Side-chain preferences of a minibinder against the UPF0102 protein WH95_09040

A phenylalanine set in a loop marked one edge of the binding site on WH95_09040, a UPF0102 protein from Rhodospirillales. Beside that loop ran a helical surface of aromatic, aliphatic and basic side chains, and a minibinder of 90 residues lay across both. All structures and outcomes described here were computed, and none was confirmed by experiment.

Target sequence: MSDFFLKKIKKNSYRTGRYAETFAAIYLRCKGYQILARNYKTKVGEIDLIAKKKSLICFLEIKKRKNLETASQAIHQKQQRRIIHAAEYFLKQNPFYQDFDKRFDAVLIGATVFPYHIKNAWHVH

Starting binder sequence: MFNLSPKDRIIFEILTRLYLKTFRVLLERLENGEDPENLREFFKEVYEEFLEVFFDFFPDVEEFRDLREYIRRMLRERYEEFMREVERHE

This is the structural model for those sequences.
Amino acid sequence: MSDFFLKKIKKNSYRTGRYAETFAAIYLRCKGYQILARNYKTKVGEIDLIAKKKSLICFLEIKKRKNLETASQAIHQKQQRRIIHAAEYFLKQNPFYQDFDKRFDAVLIGATVFPYHIKNAWHVH
Amino acid sequence: MFNLSPKDRIIFEILTRLYLKTFRVLLERLENGEDPENLREFFKEVYEEFLEVFFDFFPDVEEFRDLREYIRRMLRERYEEFMREVERHE
């Protein structure tokens, strides 16, 4: 019983995860953001969403509730560095945005939680 | 409403809330003078995306036949209402 129940929970979490980007993108567009890229992948890292609003460009990671509960600080910092590297690559490839304000955000997605946008989820230090 | 599992009911409710929130937000932007054609194209994209996402969670099997018809009608009704409001602002 315990294993069957856990497999059911994991299956639903996986399905919600498949559409987490779609939910996050629509939610951000309602808040006035323009989506510049989805699943932006480079050799140096990746970013789930890149969006802009006026002269602000946001590099966003979509966080699932389970990932937040299990992430170690070292693994978390390593993933953040990969996002920062991909953001630097994006700005190099798109010089128009070089003078925009930059922010690193997160969007929390859960099976029972409406999308939640966290501004300034981490800093470059 | 429909005989949905608790988890399927929550998914249905979250998707419905997000669609309806999008509808209301875009109506406010329309009333505030944002370009009607841009808003029309945005909500058209939203409508098409939500139709696809809903039906991926509730596939075309007999169990979901009536629910899928309800989803299609609900999405279409808000879409048509939004398009009528865009026409009023043109």

In the starting model, the binder's first helix met target loop residues T112 and F114, along with F23, Y27 and C30. Its second helix followed the target from R15 to R29. Each candidate was compared with the parent sequence, meaning the best design up to that point.

The change I14S, in the first helix, made predicted binding much stronger. Isoleucine had rested against target T112, whereas serine touched both T112 and V113 and hydrogen-bonded to the V113 backbone. Binder L15 and L18 also reached target V113 and P115, respectively. A small polar residue probably let the helix settle against the loop while satisfying its backbone. S14 was carried forward.

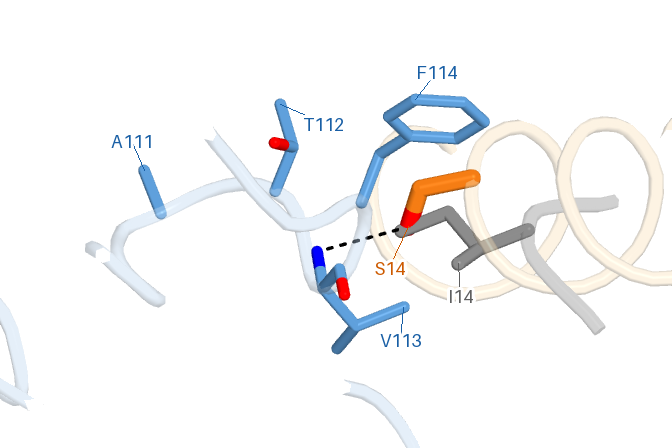
The I14S change, with the old side chain in gray, the new one in orange and target A111, T112, V113 and F114 in blue. Each close-up shows one of several predicted models, with close polar atoms joined by dashes; the text goes by what most predictions agree on, which may be fewer bonds.

F57Q, in the second helix, weakened the modelled interaction. The ring had lain against target R15 and Y19, but glutamine only grazed Y19, and binder D56 lost a backbone hydrogen bond to R15. Which loss mattered could not be told from this candidate.

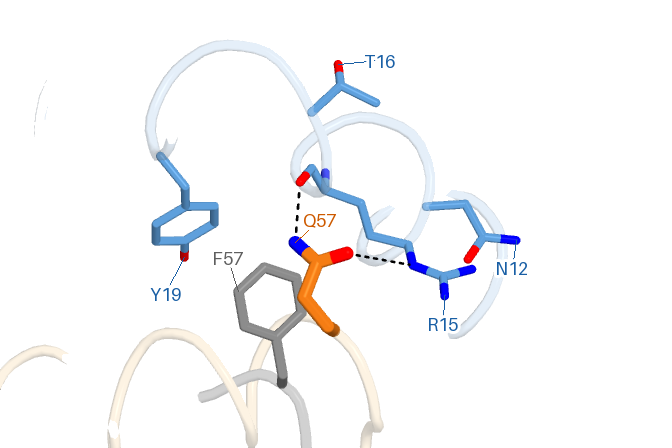
F57Q with target N12, R15, T16 and Y19.

With E49I, also in the second helix, the candidate came out ahead in the prediction. Glutamate had contacted target T22, and isoleucine kept that contact while adding I26. A branched hydrocarbon presumably suited this largely nonpolar patch better than a carboxylate. I49 joined the parent sequence.

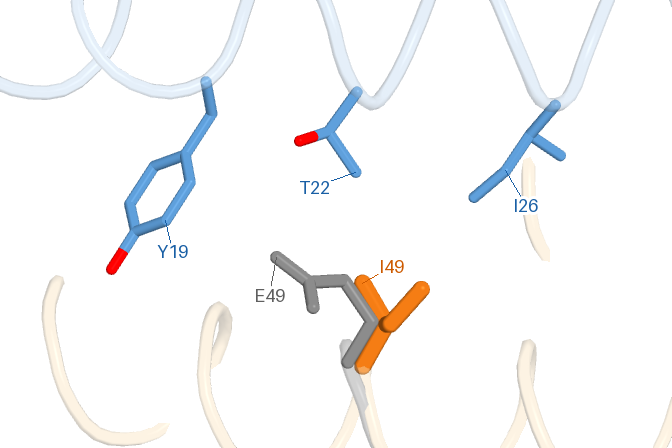
E49I beside target Y19, T22 and I26.

R17F, in the first helix, was expected to hurt binding. Phenylalanine leaned on target F114 as arginine had, so it brought no new partner. Meanwhile, the hydrogen bond from binder S14 to the target V113 backbone disappeared, a plausible source of the penalty.

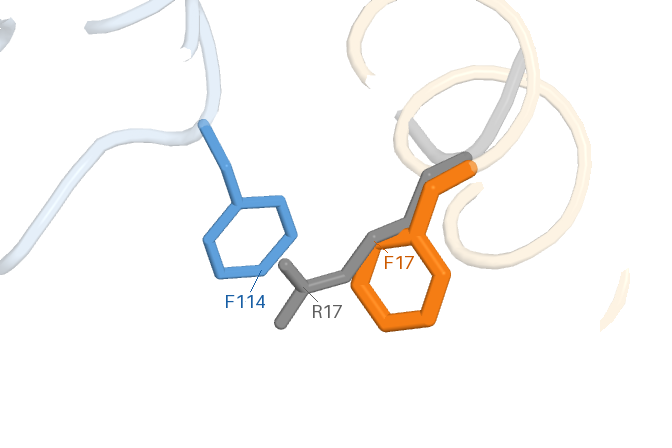
R17F and target F114.

L18G, one residue along, gave weaker predicted binding. Leucine had bridged target F23 in the helix and F114 and P115 in the loop, while glycine scarcely reached F114. Binder R17 and K21 also lost their hold on F114. A new contact between binder F50 and target F23 apparently could not replace the missing hydrophobic packing.

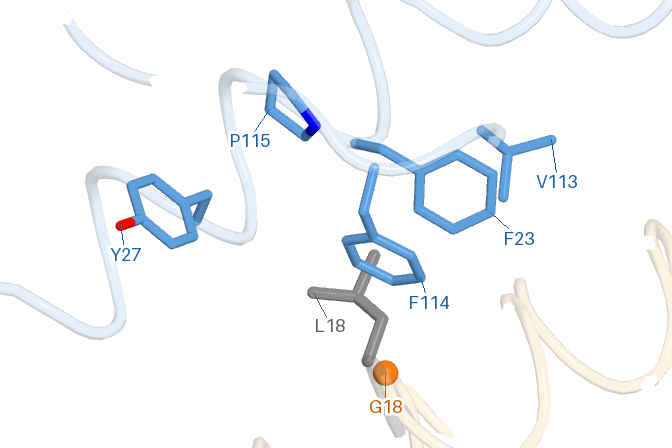
L18G among target F23, Y27, V113, F114 and P115.

K7E, early in the first helix, left the prediction essentially unchanged. Lysine had brushed target I9 and N12. Glutamate settled against I9, and binder F57 gained contact with N12. Tolerance of the reversal suggested that charge mattered little here, and K7 stayed.

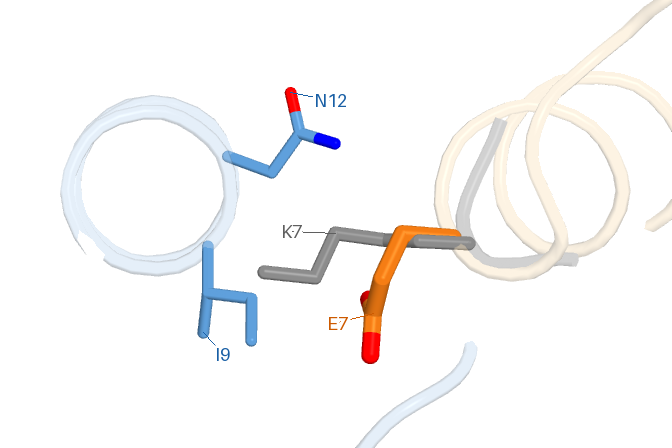
K7E near target I9 and N12.

T22W, in the binder's first helix, made the modelled interaction much weaker. Threonine had touched only target C30, whereas tryptophan spread over F23, I26, Y27, C30 and P115. Among other shifts, binder S14 moved its hydrogen bond from the backbone of target V113 to that of T112. Despite its wider contacts, the bulky indole may have wedged the binder out of its favored position.

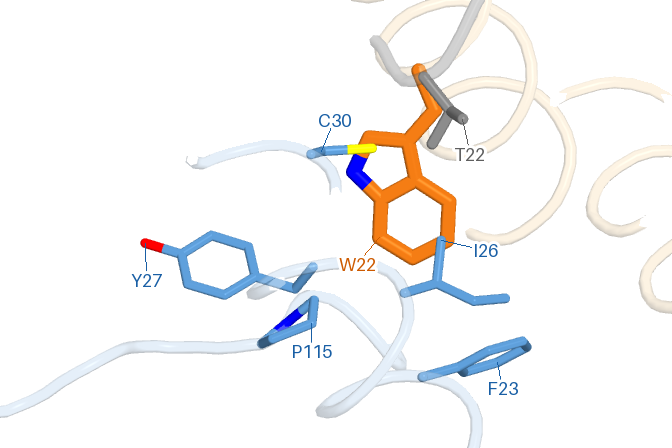
Binder T22W with target F23, I26, Y27, C30 and P115.

The R17W candidate came out behind in the prediction. Arginine had packed against target F114, but tryptophan found no steady partner. Binder K21 lost F114 too, and binder S14 and R29 lost hydrogen bonds to the backbones of target V113 and C30, respectively. Both aromatic replacements at position 17 thus appeared to disturb the fit against the loop.

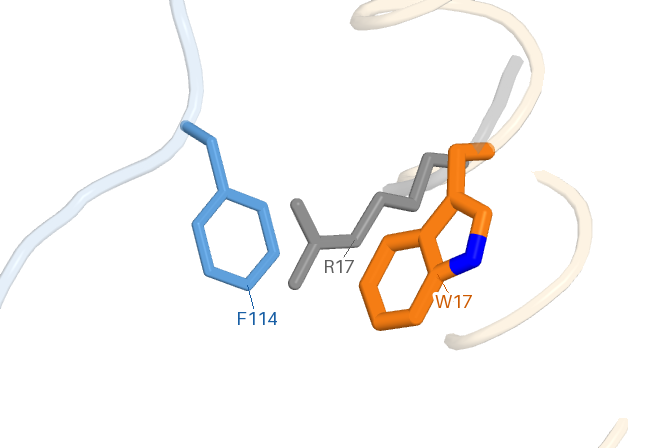
R17W shown with target F114.

D8P, near the start of the first helix, made no appreciable difference to predicted binding. Aspartate had made glancing contact with target K8 and N12, and proline skimmed N12 alone. Binder F57 gained contact with N12 and binder E63 formed a salt bridge to K8, without evident benefit. The change was not kept.

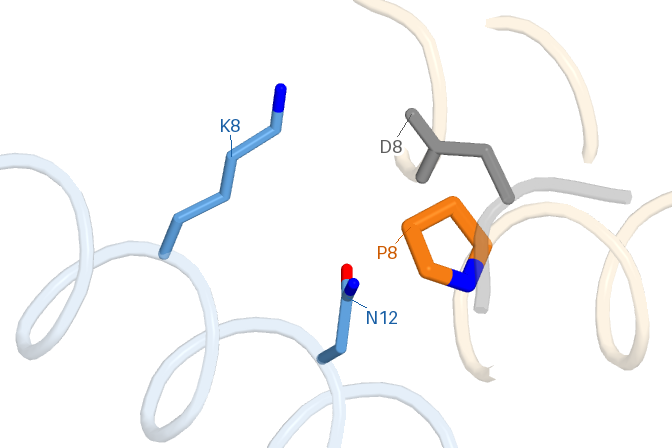
D8P near target K8 and N12.

E45W, in the second helix, weakened predicted binding. Glutamate had formed a salt bridge with target R29, which tryptophan exchanged for packing against I26 and R29. With no other contacts altered, the charge pair was probably worth more than the added nonpolar surface.

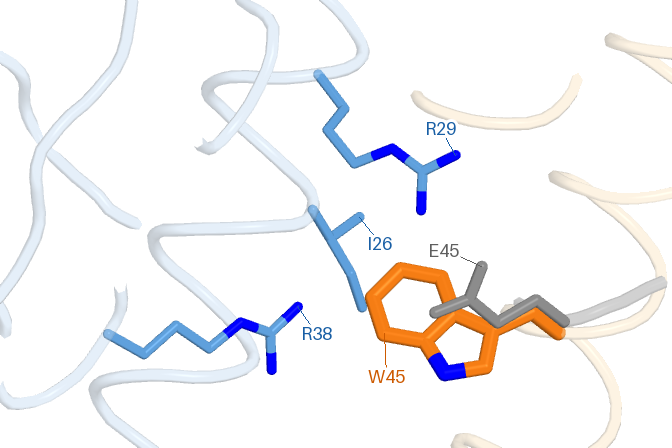
E45W alongside target I26, R29 and R38.

K21W, in the first helix, strengthened predicted binding. Lysine had touched only target F114. Tryptophan retained it and extended to Y27, C30 and K31, while binder L26 also came against C30. The broad ring seemed well suited to spanning the target's loop and the end of its helix. W21 entered the parent sequence.

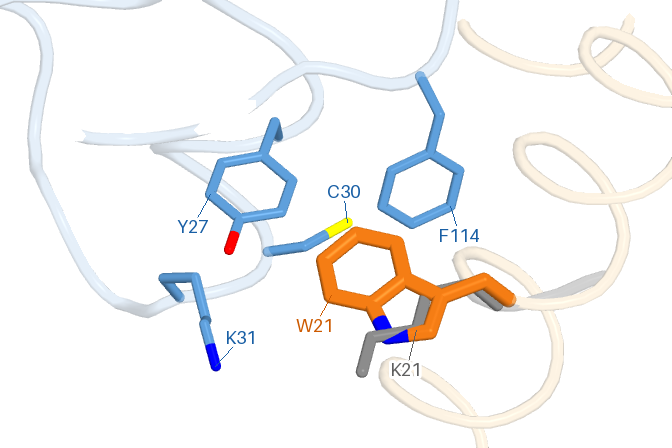
K21W among target Y27, C30, K31 and F114.

W21Y came out level with this new parent sequence in the prediction. Tyrosine preserved the contacts with target Y27, C30 and F114 but not K31, and binder L26 parted from C30. The lost contacts therefore seemed dispensable, although W21 was retained.

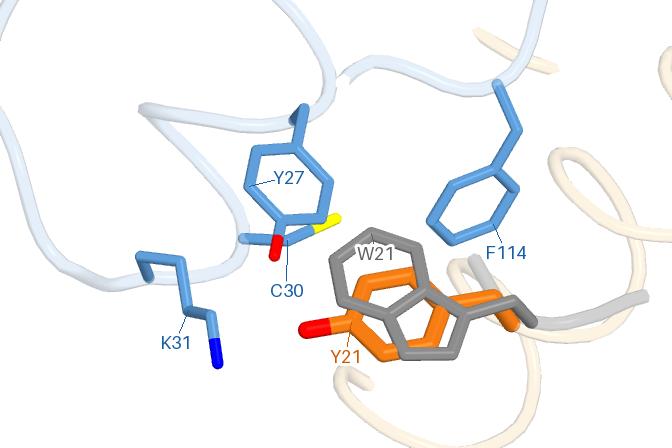
W21Y with target Y27, C30, K31 and F114.

With W21F, the modelled interaction again held steady. Phenylalanine kept and lost the same contacts as tyrosine. The series suggested that an aromatic ring against target Y27, C30 and F114 was sufficient, with no need for a hydroxyl or an indole nitrogen. The parent sequence stood.

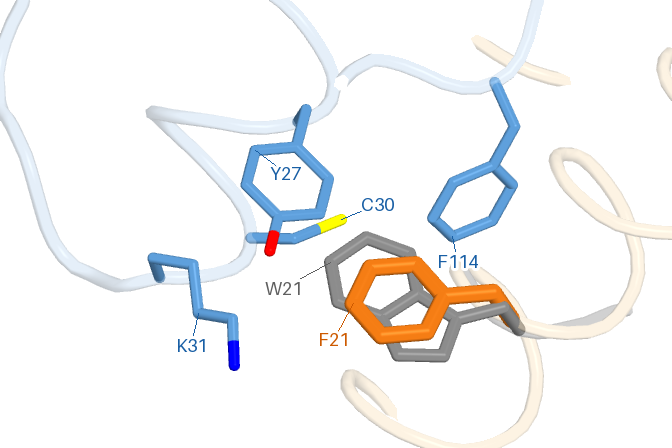
W21F beside target Y27, C30, K31 and F114.

D56F, in the second helix, was expected neither to help nor to hurt. Aspartate had packed against target R15 and Y19, with a salt bridge to R18 and a hydrogen bond to Y19. Phenylalanine lay against all three and made a backbone hydrogen bond to R15, while binder E52 took up hydrogen bonding to Y19. These gains may have offset the lost polar contacts, and D56 remained.

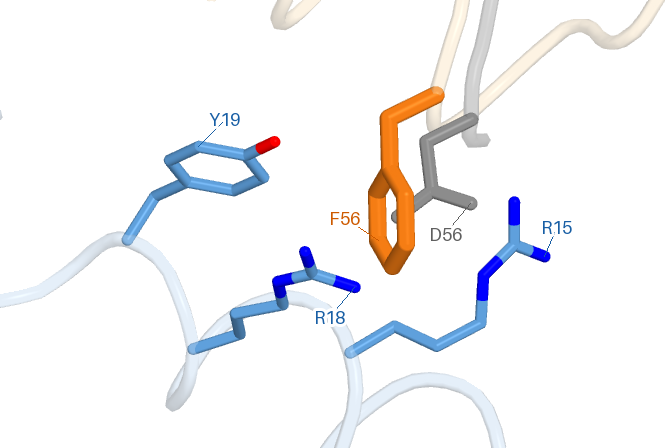
D56F with target R15, R18 and Y19.

F57T left predicted binding about where it was and was not adopted. Phenylalanine had contacted target N12, R15 and Y19, whereas threonine only just reached T16. Loss of the ring alone was therefore an unlikely explanation for the F57Q result, although that change had been made in a different parent sequence.

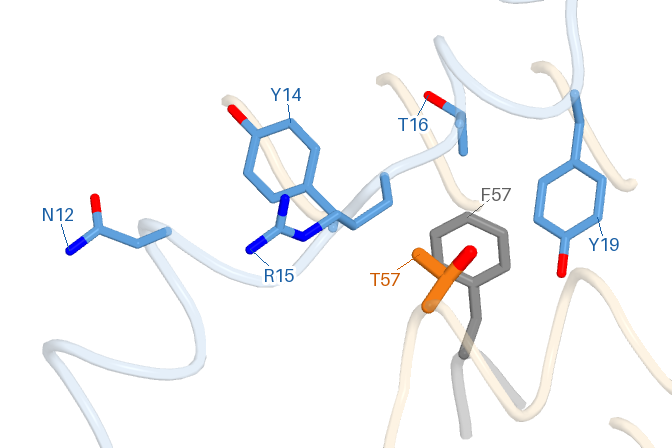
F57T near target N12, Y14, R15, T16 and Y19.

E63L, in a binder loop, had no clear effect on the modelled interaction. Neither glutamate nor leucine held a steady contact with the target, which probably explained why removing the charge mattered so little. E63 was kept.

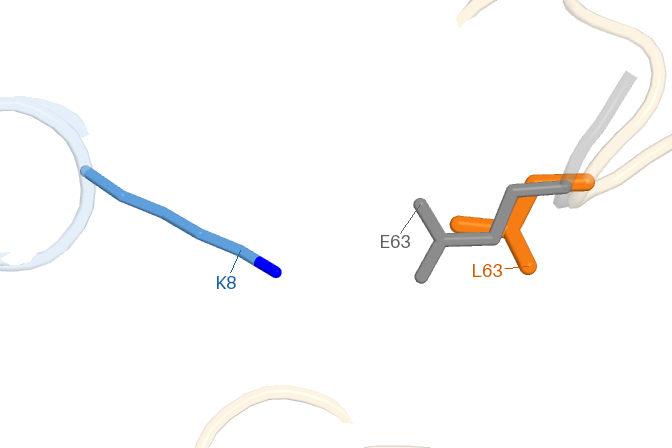
E63L and target K8.

The D56E candidate was on a par with the parent sequence in the prediction and did not replace it. Glutamate preserved the salt bridge to target R18 and the packing against Y19, but gave up the R15 contact and the hydrogen bond to Y19. Binder F57 also left Y19. This end of the interface appeared to accept several arrangements.

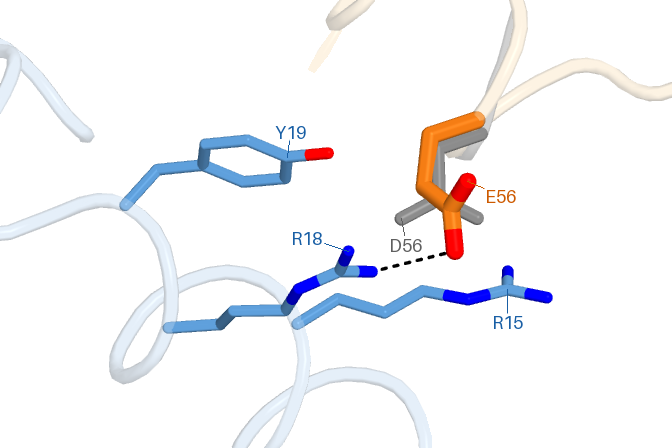
D56E alongside target R15, R18 and Y19.

The best design overall combined I14S, E49I and K21W. Its interface was modelled with confidence, and its predicted binding was much stronger than that of the starting design.

Final binder sequence: MFNLSPKDRIIFESLTRLYLWTFRVLLERLENGEDPENLREFFKEVYEIFLEVFFDFFPDVEEFRDLREYIRRMLRERYEEFMREVERHE

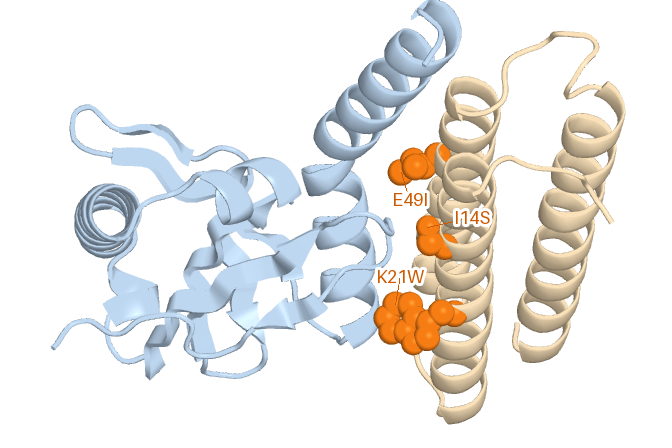
The final complex, with the target in pale blue, the binder in pale orange and side chains that differ from the start as orange spheres.

Taken together, the predictions favored a first helix fitted closely to the target loop. This called for a small hydrogen-bonding residue, serine, at binder position 14 to meet the V113 backbone, leucine at 18 against F23, F114 and P115, and an aromatic ring at 21 against Y27, C30 and F114. On the second helix, they favored a branched nonpolar residue at 49 over target T22 and I26, and an acid at 45 paired with target R29. Binder positions 7, 8, 56 and 63 tolerated the changes tried, while 57 accepted threonine but fared worse with glutamine.

The predictions disfavored removing the side chain at binder position 18, trading the salt bridge at 45 for bulk, and placing aromatic rings at 17 or, above all, tryptophan at 22. Each of those changes at 17 and 22 coincided with loss of the hydrogen bond between binder S14 and target V113. Added packing was expected to help only where that bond and the salt bridge to target R29 survived.